Interviewer: The surface our nanobody covers is mostly helical, a hydrophobic patch bordered by glutamates, on a DUF86 domain-containing protein from Bacteroidales.

The target is: MTLRILDLLTQIEESCCIIQQRTSGINTYQDFLLSPDGMFILDGVCMKLIFIGESVKNIDKITNHTLLINYPEVPWKDLMGLRDIIVHQYHRIDAEAIFDTLQNDIPNLLATISEIKLILSSQY

The starting nanobody is: QLQLVESGGGLVQAGGSLRLSCTASGSFFAGGWFRQGPGKEREFVAVIAYDGISIYYVDSVKGRFTISRDNAKNTLYLQMNSLKSEDTAVYYCAARASVREHIVYWGKGTRVTVSS

Designer: Every structure and binding effect here comes from computation, not measurement. Each step mutates the template, the best nanobody so far, and the contact partners I name belong to the target.

Interviewer: We begin with arginine 96 to serine and valine 99 to isoleucine. Arg96 salt-bridges to target Glu13, and Val99 touches Glu13 and Glu14. Is predicted binding stronger?

Designer: No, weaker, with no reliable pose. Losing the salt bridge may matter, but the mutations aren't separated.

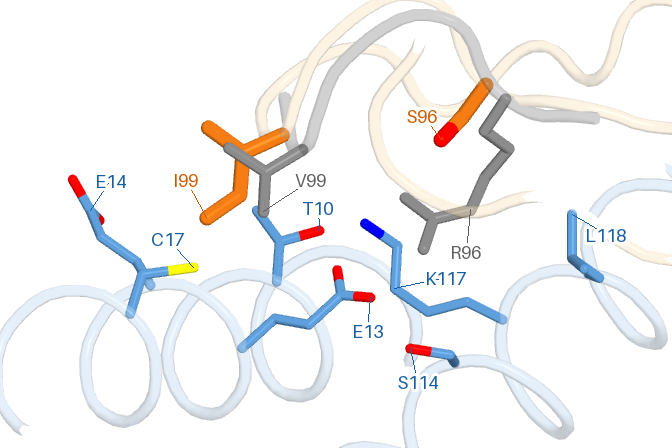
Arginine 96 to serine and valine 99 to isoleucine, old side chains gray and new orange, with target residues including Glu13 and Lys117 blue. These views use one predicted model apiece and draw its polar contacts as dashes; only those that persist from model to model count as bonds in the text.

Interviewer: Isoleucine 55 to threonine, where the binder grazes Ala111, comes with valine 99 to leucine. Is modelled binding worse or better?

Designer: Better, so both enter the template. Thr55 still grazes Ala111, while Leu99 keeps valine's contacts and adds Thr10. That reach may outweigh a few contacts lost elsewhere, though neither mutation earns sole credit.

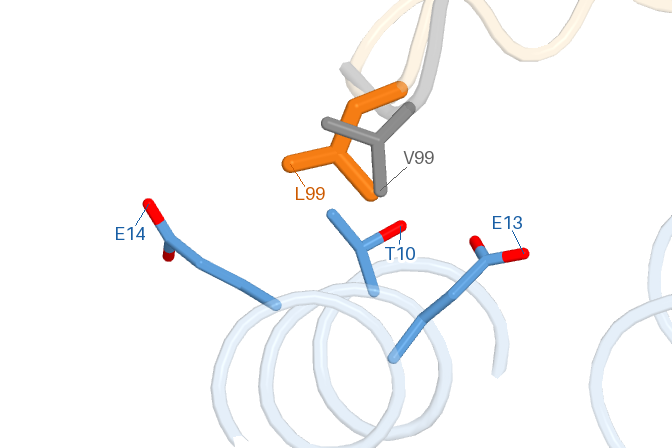
Valine 99 to leucine beside target Thr10, Glu13 and Glu14.

Interviewer: I need to at least match the template. Does alanine 30 to serine, at a position brushing Ser114, clear that bar?

Designer: No, it's predicted to fall short. Serine brushes Ser114 too, and the contact shifts elsewhere offer no clear explanation.

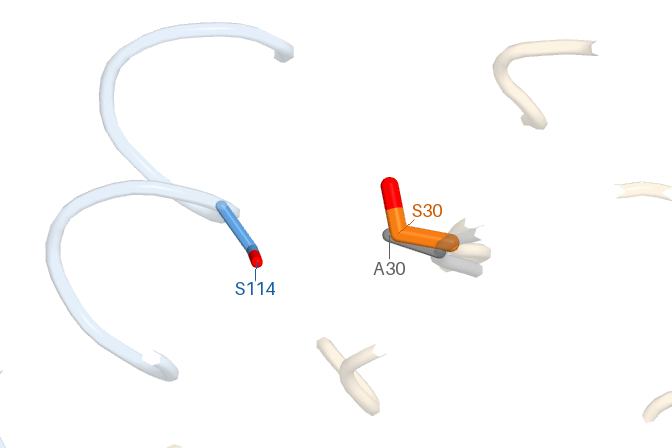
Alanine 30 to serine beside target Ser114.

Interviewer: Take phenylalanine 29 to histidine with alanine 30 to asparagine. Phe29 rests against Glu13. Do you expect a stronger binder?

Designer: No, a far weaker one, with no dependable placement. This binder loop may need its nonpolar residues to hold its shape.

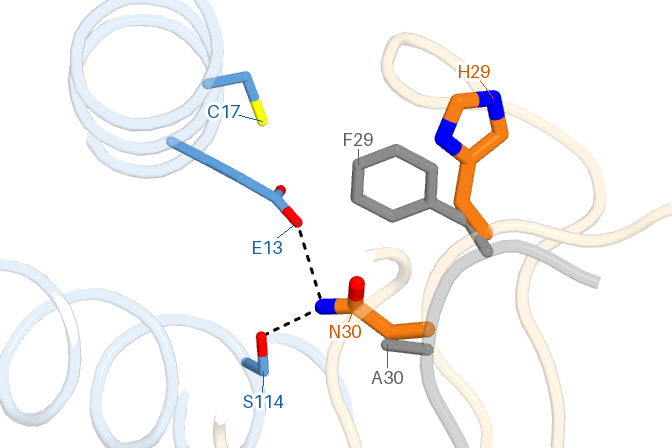
Phenylalanine 29 to histidine and alanine 30 to asparagine near target Glu13, Cys17 and Ser114.

Interviewer: What about arginine 96 to leucine with isoleucine 103 to threonine? Arg96 also lies against Lys117 and Leu118, while Ile103 has no lasting partner. Worse or better?

Designer: Far worse in the prediction, and the pose is uncertain. Both variants replacing Arg96 suffer, which suggests its charge matters without proving it.

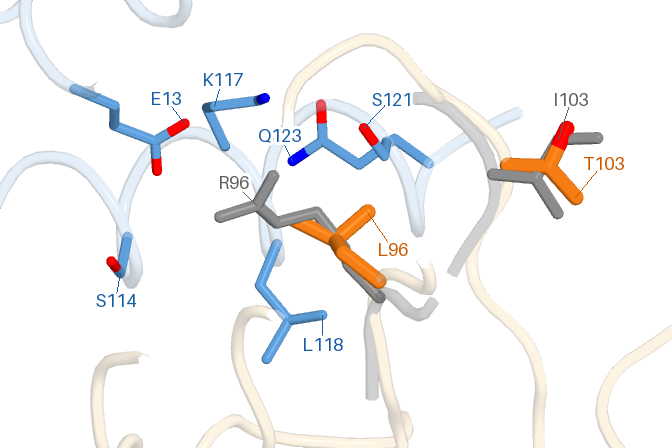
Arginine 96 to leucine and isoleucine 103 to threonine near target Glu13, Lys117 and Leu118.

Interviewer: Binder Gly32 just reaches Leu118. Does glycine 32 to leucine at least equal the template?

Designer: No, computed binding falls far short, and no clear pose emerges. There is probably no room for leucine.

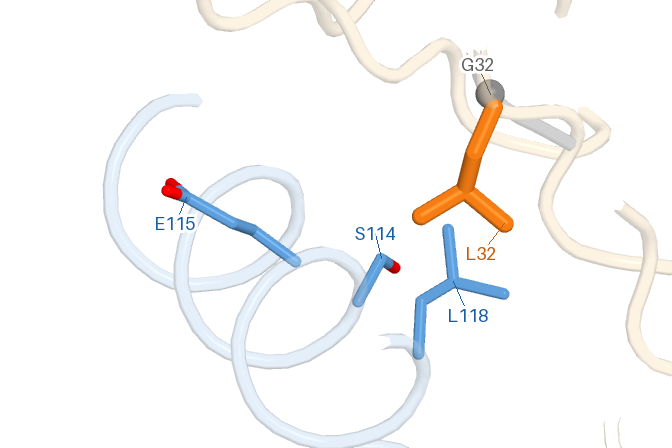
Glycine 32 to leucine, overlaid on the template's pose, near target Ser114, Glu115 and Leu118.

Interviewer: Now tyrosine 56 to isoleucine. The tyrosine hydrogen-bonds to Glu73 and leans on Glu115. Is this variant predicted to be stronger?

Designer: Yes, far stronger, and it becomes the template. Ile56 trades those contacts for packing against Ala111. Perhaps the bulky ring fits poorly despite its hydrogen bond.

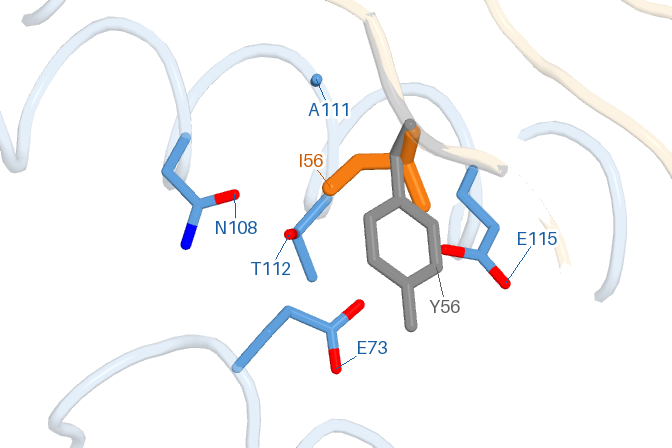
Tyrosine 56 to isoleucine near target Glu73, Ala111 and Glu115.

Interviewer: Consider aspartate 51 to histidine with leucine 99 to tyrosine. Asp51 hydrogen-bonds to Gln20, and Leu99 covers Thr10, Glu13 and Glu14. Worse or better?

Designer: Predicted binding is far worse, without a trustworthy pose. A lost hydrogen bond or crowding by tyrosine could be responsible.

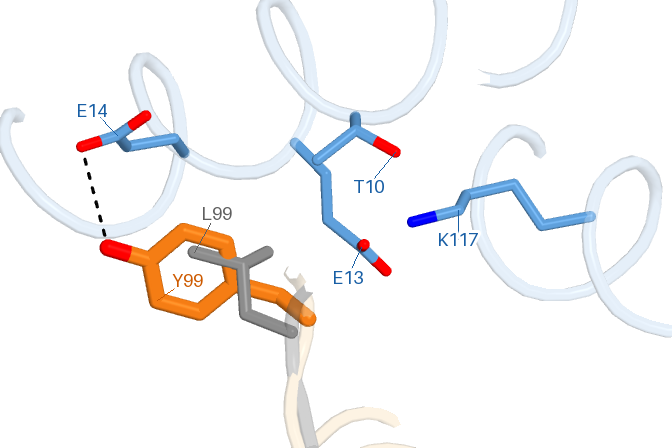
Leucine 99 to tyrosine near target Thr10, Glu13 and Glu14.

Interviewer: Binder Ala49 and Tyr50 both touch Leu110, and Tyr50 also meets Cys17 and hydrogen-bonds to Gln20. Does alanine 49 to glycine with tyrosine 50 to threonine meet the bar?

Designer: No, it's predicted to miss badly, and its placement is unclear. Shrinking both side chains probably uncovers hydrophobic target surface.

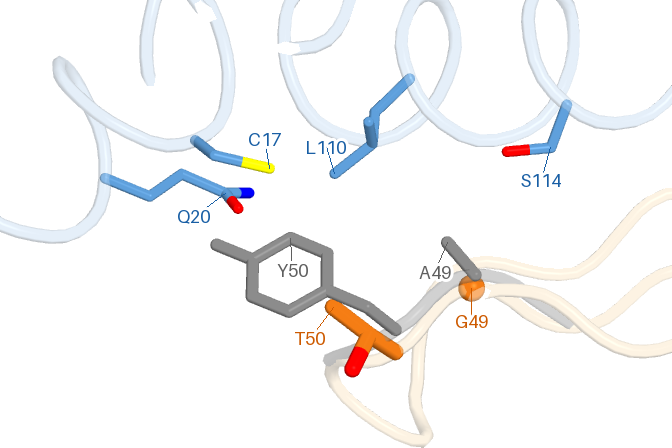
Alanine 49 to glycine and tyrosine 50 to threonine near target Cys17, Gln20 and Leu110.

Interviewer: Binder Gly31 skims Leu118. Does glycine 31 to alanine strengthen modelled binding?

Designer: No, it's about equivalent, so the template keeps glycine. Alanine also only skims Leu118, so its methyl group seems tolerated but adds little.

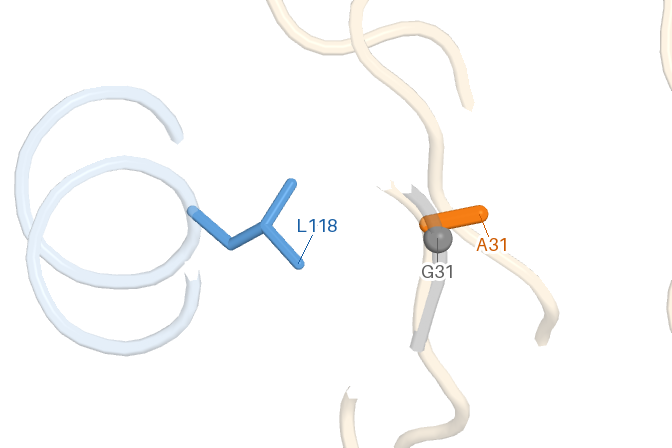
Glycine 31 to alanine beside target Leu118.

Interviewer: Binder Ser54 sits against Pro107. Is binding worse or better with serine 54 to lysine?

Designer: Far worse, as computed, with no settled pose. A long, charged side chain may not fit so close to the target helix.

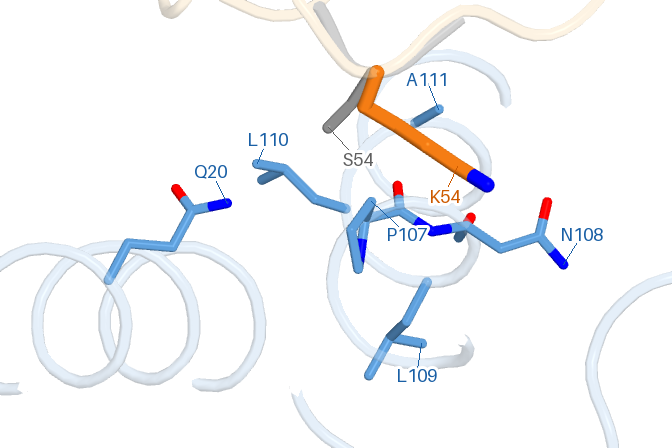
Serine 54 to lysine, overlaid on the template's pose, near target Pro107, Leu110 and Ala111.

Interviewer: Next are histidine 102 to tryptophan and valine 104 to glutamate. His102 touches Leu6 and hydrogen-bonds to Asp7, while Val104 contacts Leu118 and Ser121. Is this as good as the template?

Designer: No, its predicted binding is far below, and the pose is unresolved. Tryptophan may be too large, or glutamate may bury a charge against Leu118.

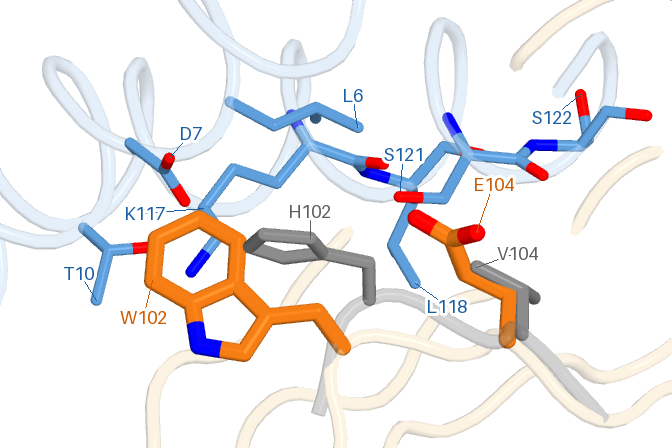
Histidine 102 to tryptophan and valine 104 to glutamate, overlaid on the template's pose, near target Leu6, Asp7 and Leu118.

Interviewer: And histidine 102 to glutamine alone, at that Leu6 and Asp7 contact? Stronger?

Designer: No, weaker in the model. Glutamine keeps Leu6 but hydrogen-bonds to Thr10 instead of Asp7, and binder Arg96 loses Leu118. Histidine's ring may suit the aspartate better.

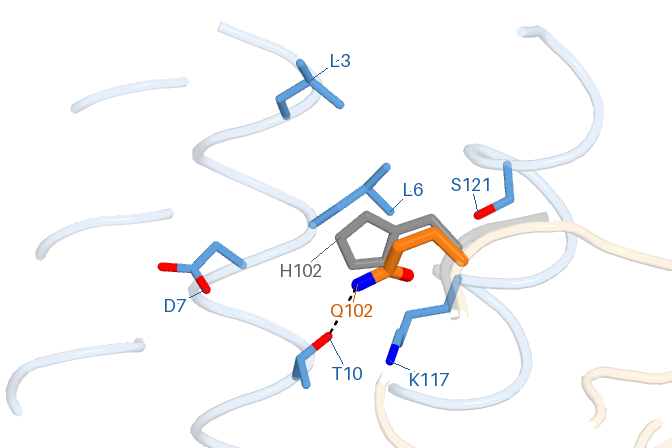
Histidine 102 to glutamine near target Leu6, Asp7 and Thr10.

Interviewer: Phenylalanine 29 to lysine and alanine 30 to lysine change the residues beside target Glu13 and Ser114. Worse or better?

Designer: Far worse by prediction, with no convincing pose. A nearby glutamate apparently doesn't make this loop a good home for two positive charges.

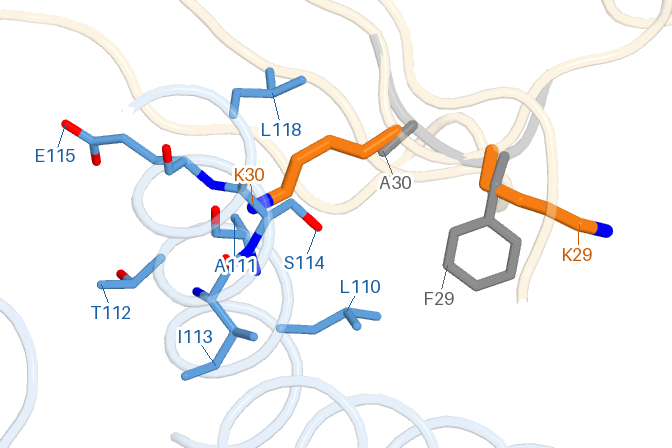
Phenylalanine 29 to lysine and alanine 30 to lysine, overlaid on the template's pose, near target Leu110, Ser114 and Leu118.

Interviewer: Does leucine 99 to threonine, at the contact with Thr10, Glu13 and Glu14, clear the bar?

Designer: No, expected binding falls short. Threonine still touches both glutamates and gains hydrogen bonds to Glu14 and, through backbone, Thr10. Leucine's larger nonpolar surface may be worth more, since polar groups must shed water to pair up.

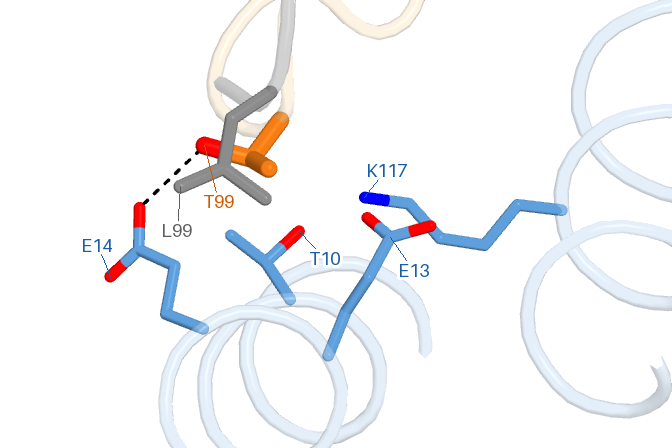
Leucine 99 to threonine near target Thr10, Glu13 and Glu14.

Interviewer: Tyrosine 50 to aspartate changes the residue meeting Cys17, Gln20 and Leu110. Is predicted binding stronger?

Designer: No, far weaker. Asp50 finds no stable partner, and binder Arg96 loses Leu118. Aspartate is probably too short and polar for this patch.

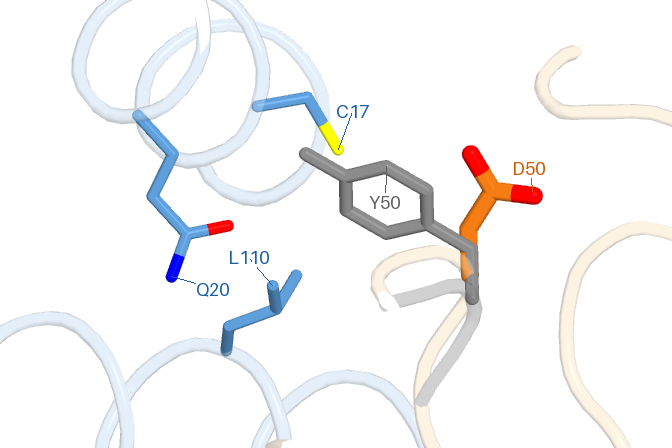
Tyrosine 50 to aspartate near target Cys17, Gln20 and Leu110.

Interviewer: At that same patch, tyrosine 50 to tryptophan comes with isoleucine 56 to tyrosine, over at the Ala111 contact. Worse or better?

Designer: Modelled binding is far worse. Trp50 keeps tyrosine's partners and adds Gln21, while Tyr56 returns to Glu73 and Glu115. Undoing the earlier gain at position 56 could explain this, so tryptophan's own effect is unknown.

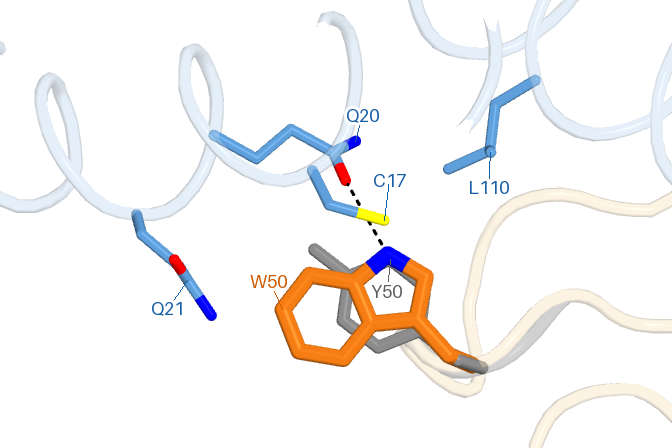
Tyrosine 50 to tryptophan near target Cys17, Gln20, Gln21 and Leu110.

Interviewer: Take alanine 30 to serine with isoleucine 56 to asparagine. Ala30 brushes Ser114, and Ile56 touches Ala111. Does this at least match the template?

Designer: Yes, it's predicted to surpass it by far, and both mutations are kept. Asn56 hydrogen-bonds to Glu73 and Glu115, while Ser30 has no persistent contact. Binder Phe44 gains Ile119, and binder Ser54 gains Ala111. Serine alone hurts an earlier template, so I suspect the compact amide, which can donate hydrogen bonds to both carboxylates, though no variant isolates it.

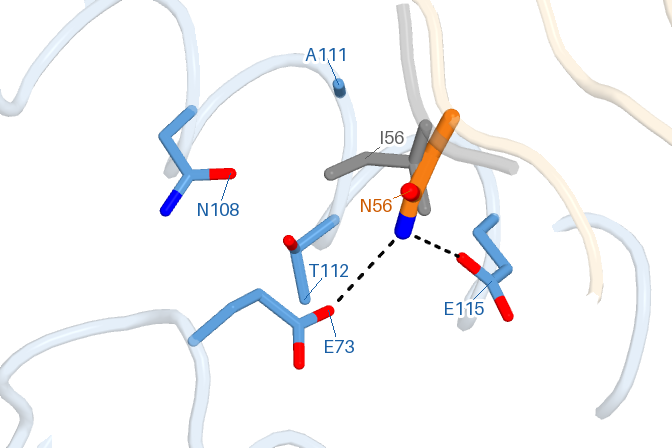
Isoleucine 56 to asparagine near target Glu73, Ala111 and Glu115.

Interviewer: Which design is best overall?

Designer: That one, predicted to bind far better than the start, with a confidently modelled interface. It carries alanine 30 to serine, isoleucine 55 to threonine, tyrosine 56 to asparagine and valine 99 to leucine.

Its sequence is: QLQLVESGGGLVQAGGSLRLSCTASGSFFSGGWFRQGPGKEREFVAVIAYDGISTNYVDSVKGRFTISRDNAKNTLYLQMNSLKSEDTAVYYCAARASLREHIVYWGKGTRVTVSS

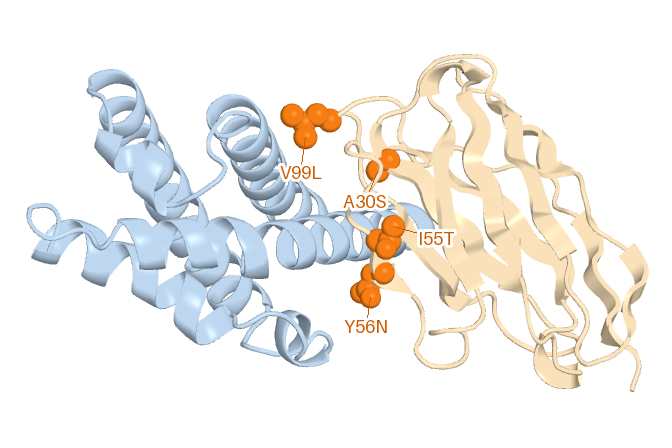
The final complex, target pale blue and binder pale orange, with side chains that differ from the start as orange spheres.

Interviewer: What does this target want from a binder?

Designer: The predictions favor a hydrophobic center with well-fitted polar partners around it. Binder Phe34, Phe44, Val47 and Val104 cover the patch at target Leu118 and Ile119, while the ring of binder Tyr50 spans Cys17 and Leu110. Around them, binder Arg96 and Arg100 pair with Glu13 and Glu14, binder Asp51 with Gln20, and binder His102 with Asp7. Several of these roles rest on modelled contacts alone.

On the binder, the predictions also favor leucine at 99, small residues at 32 and 54, and something smaller than tyrosine at 56, with asparagine in the best design. They argue against shortening Tyr50 and, less certainly because the mutations come in pairs, against removing Arg96, putting charge at 104, or making both 29 and 30 polar.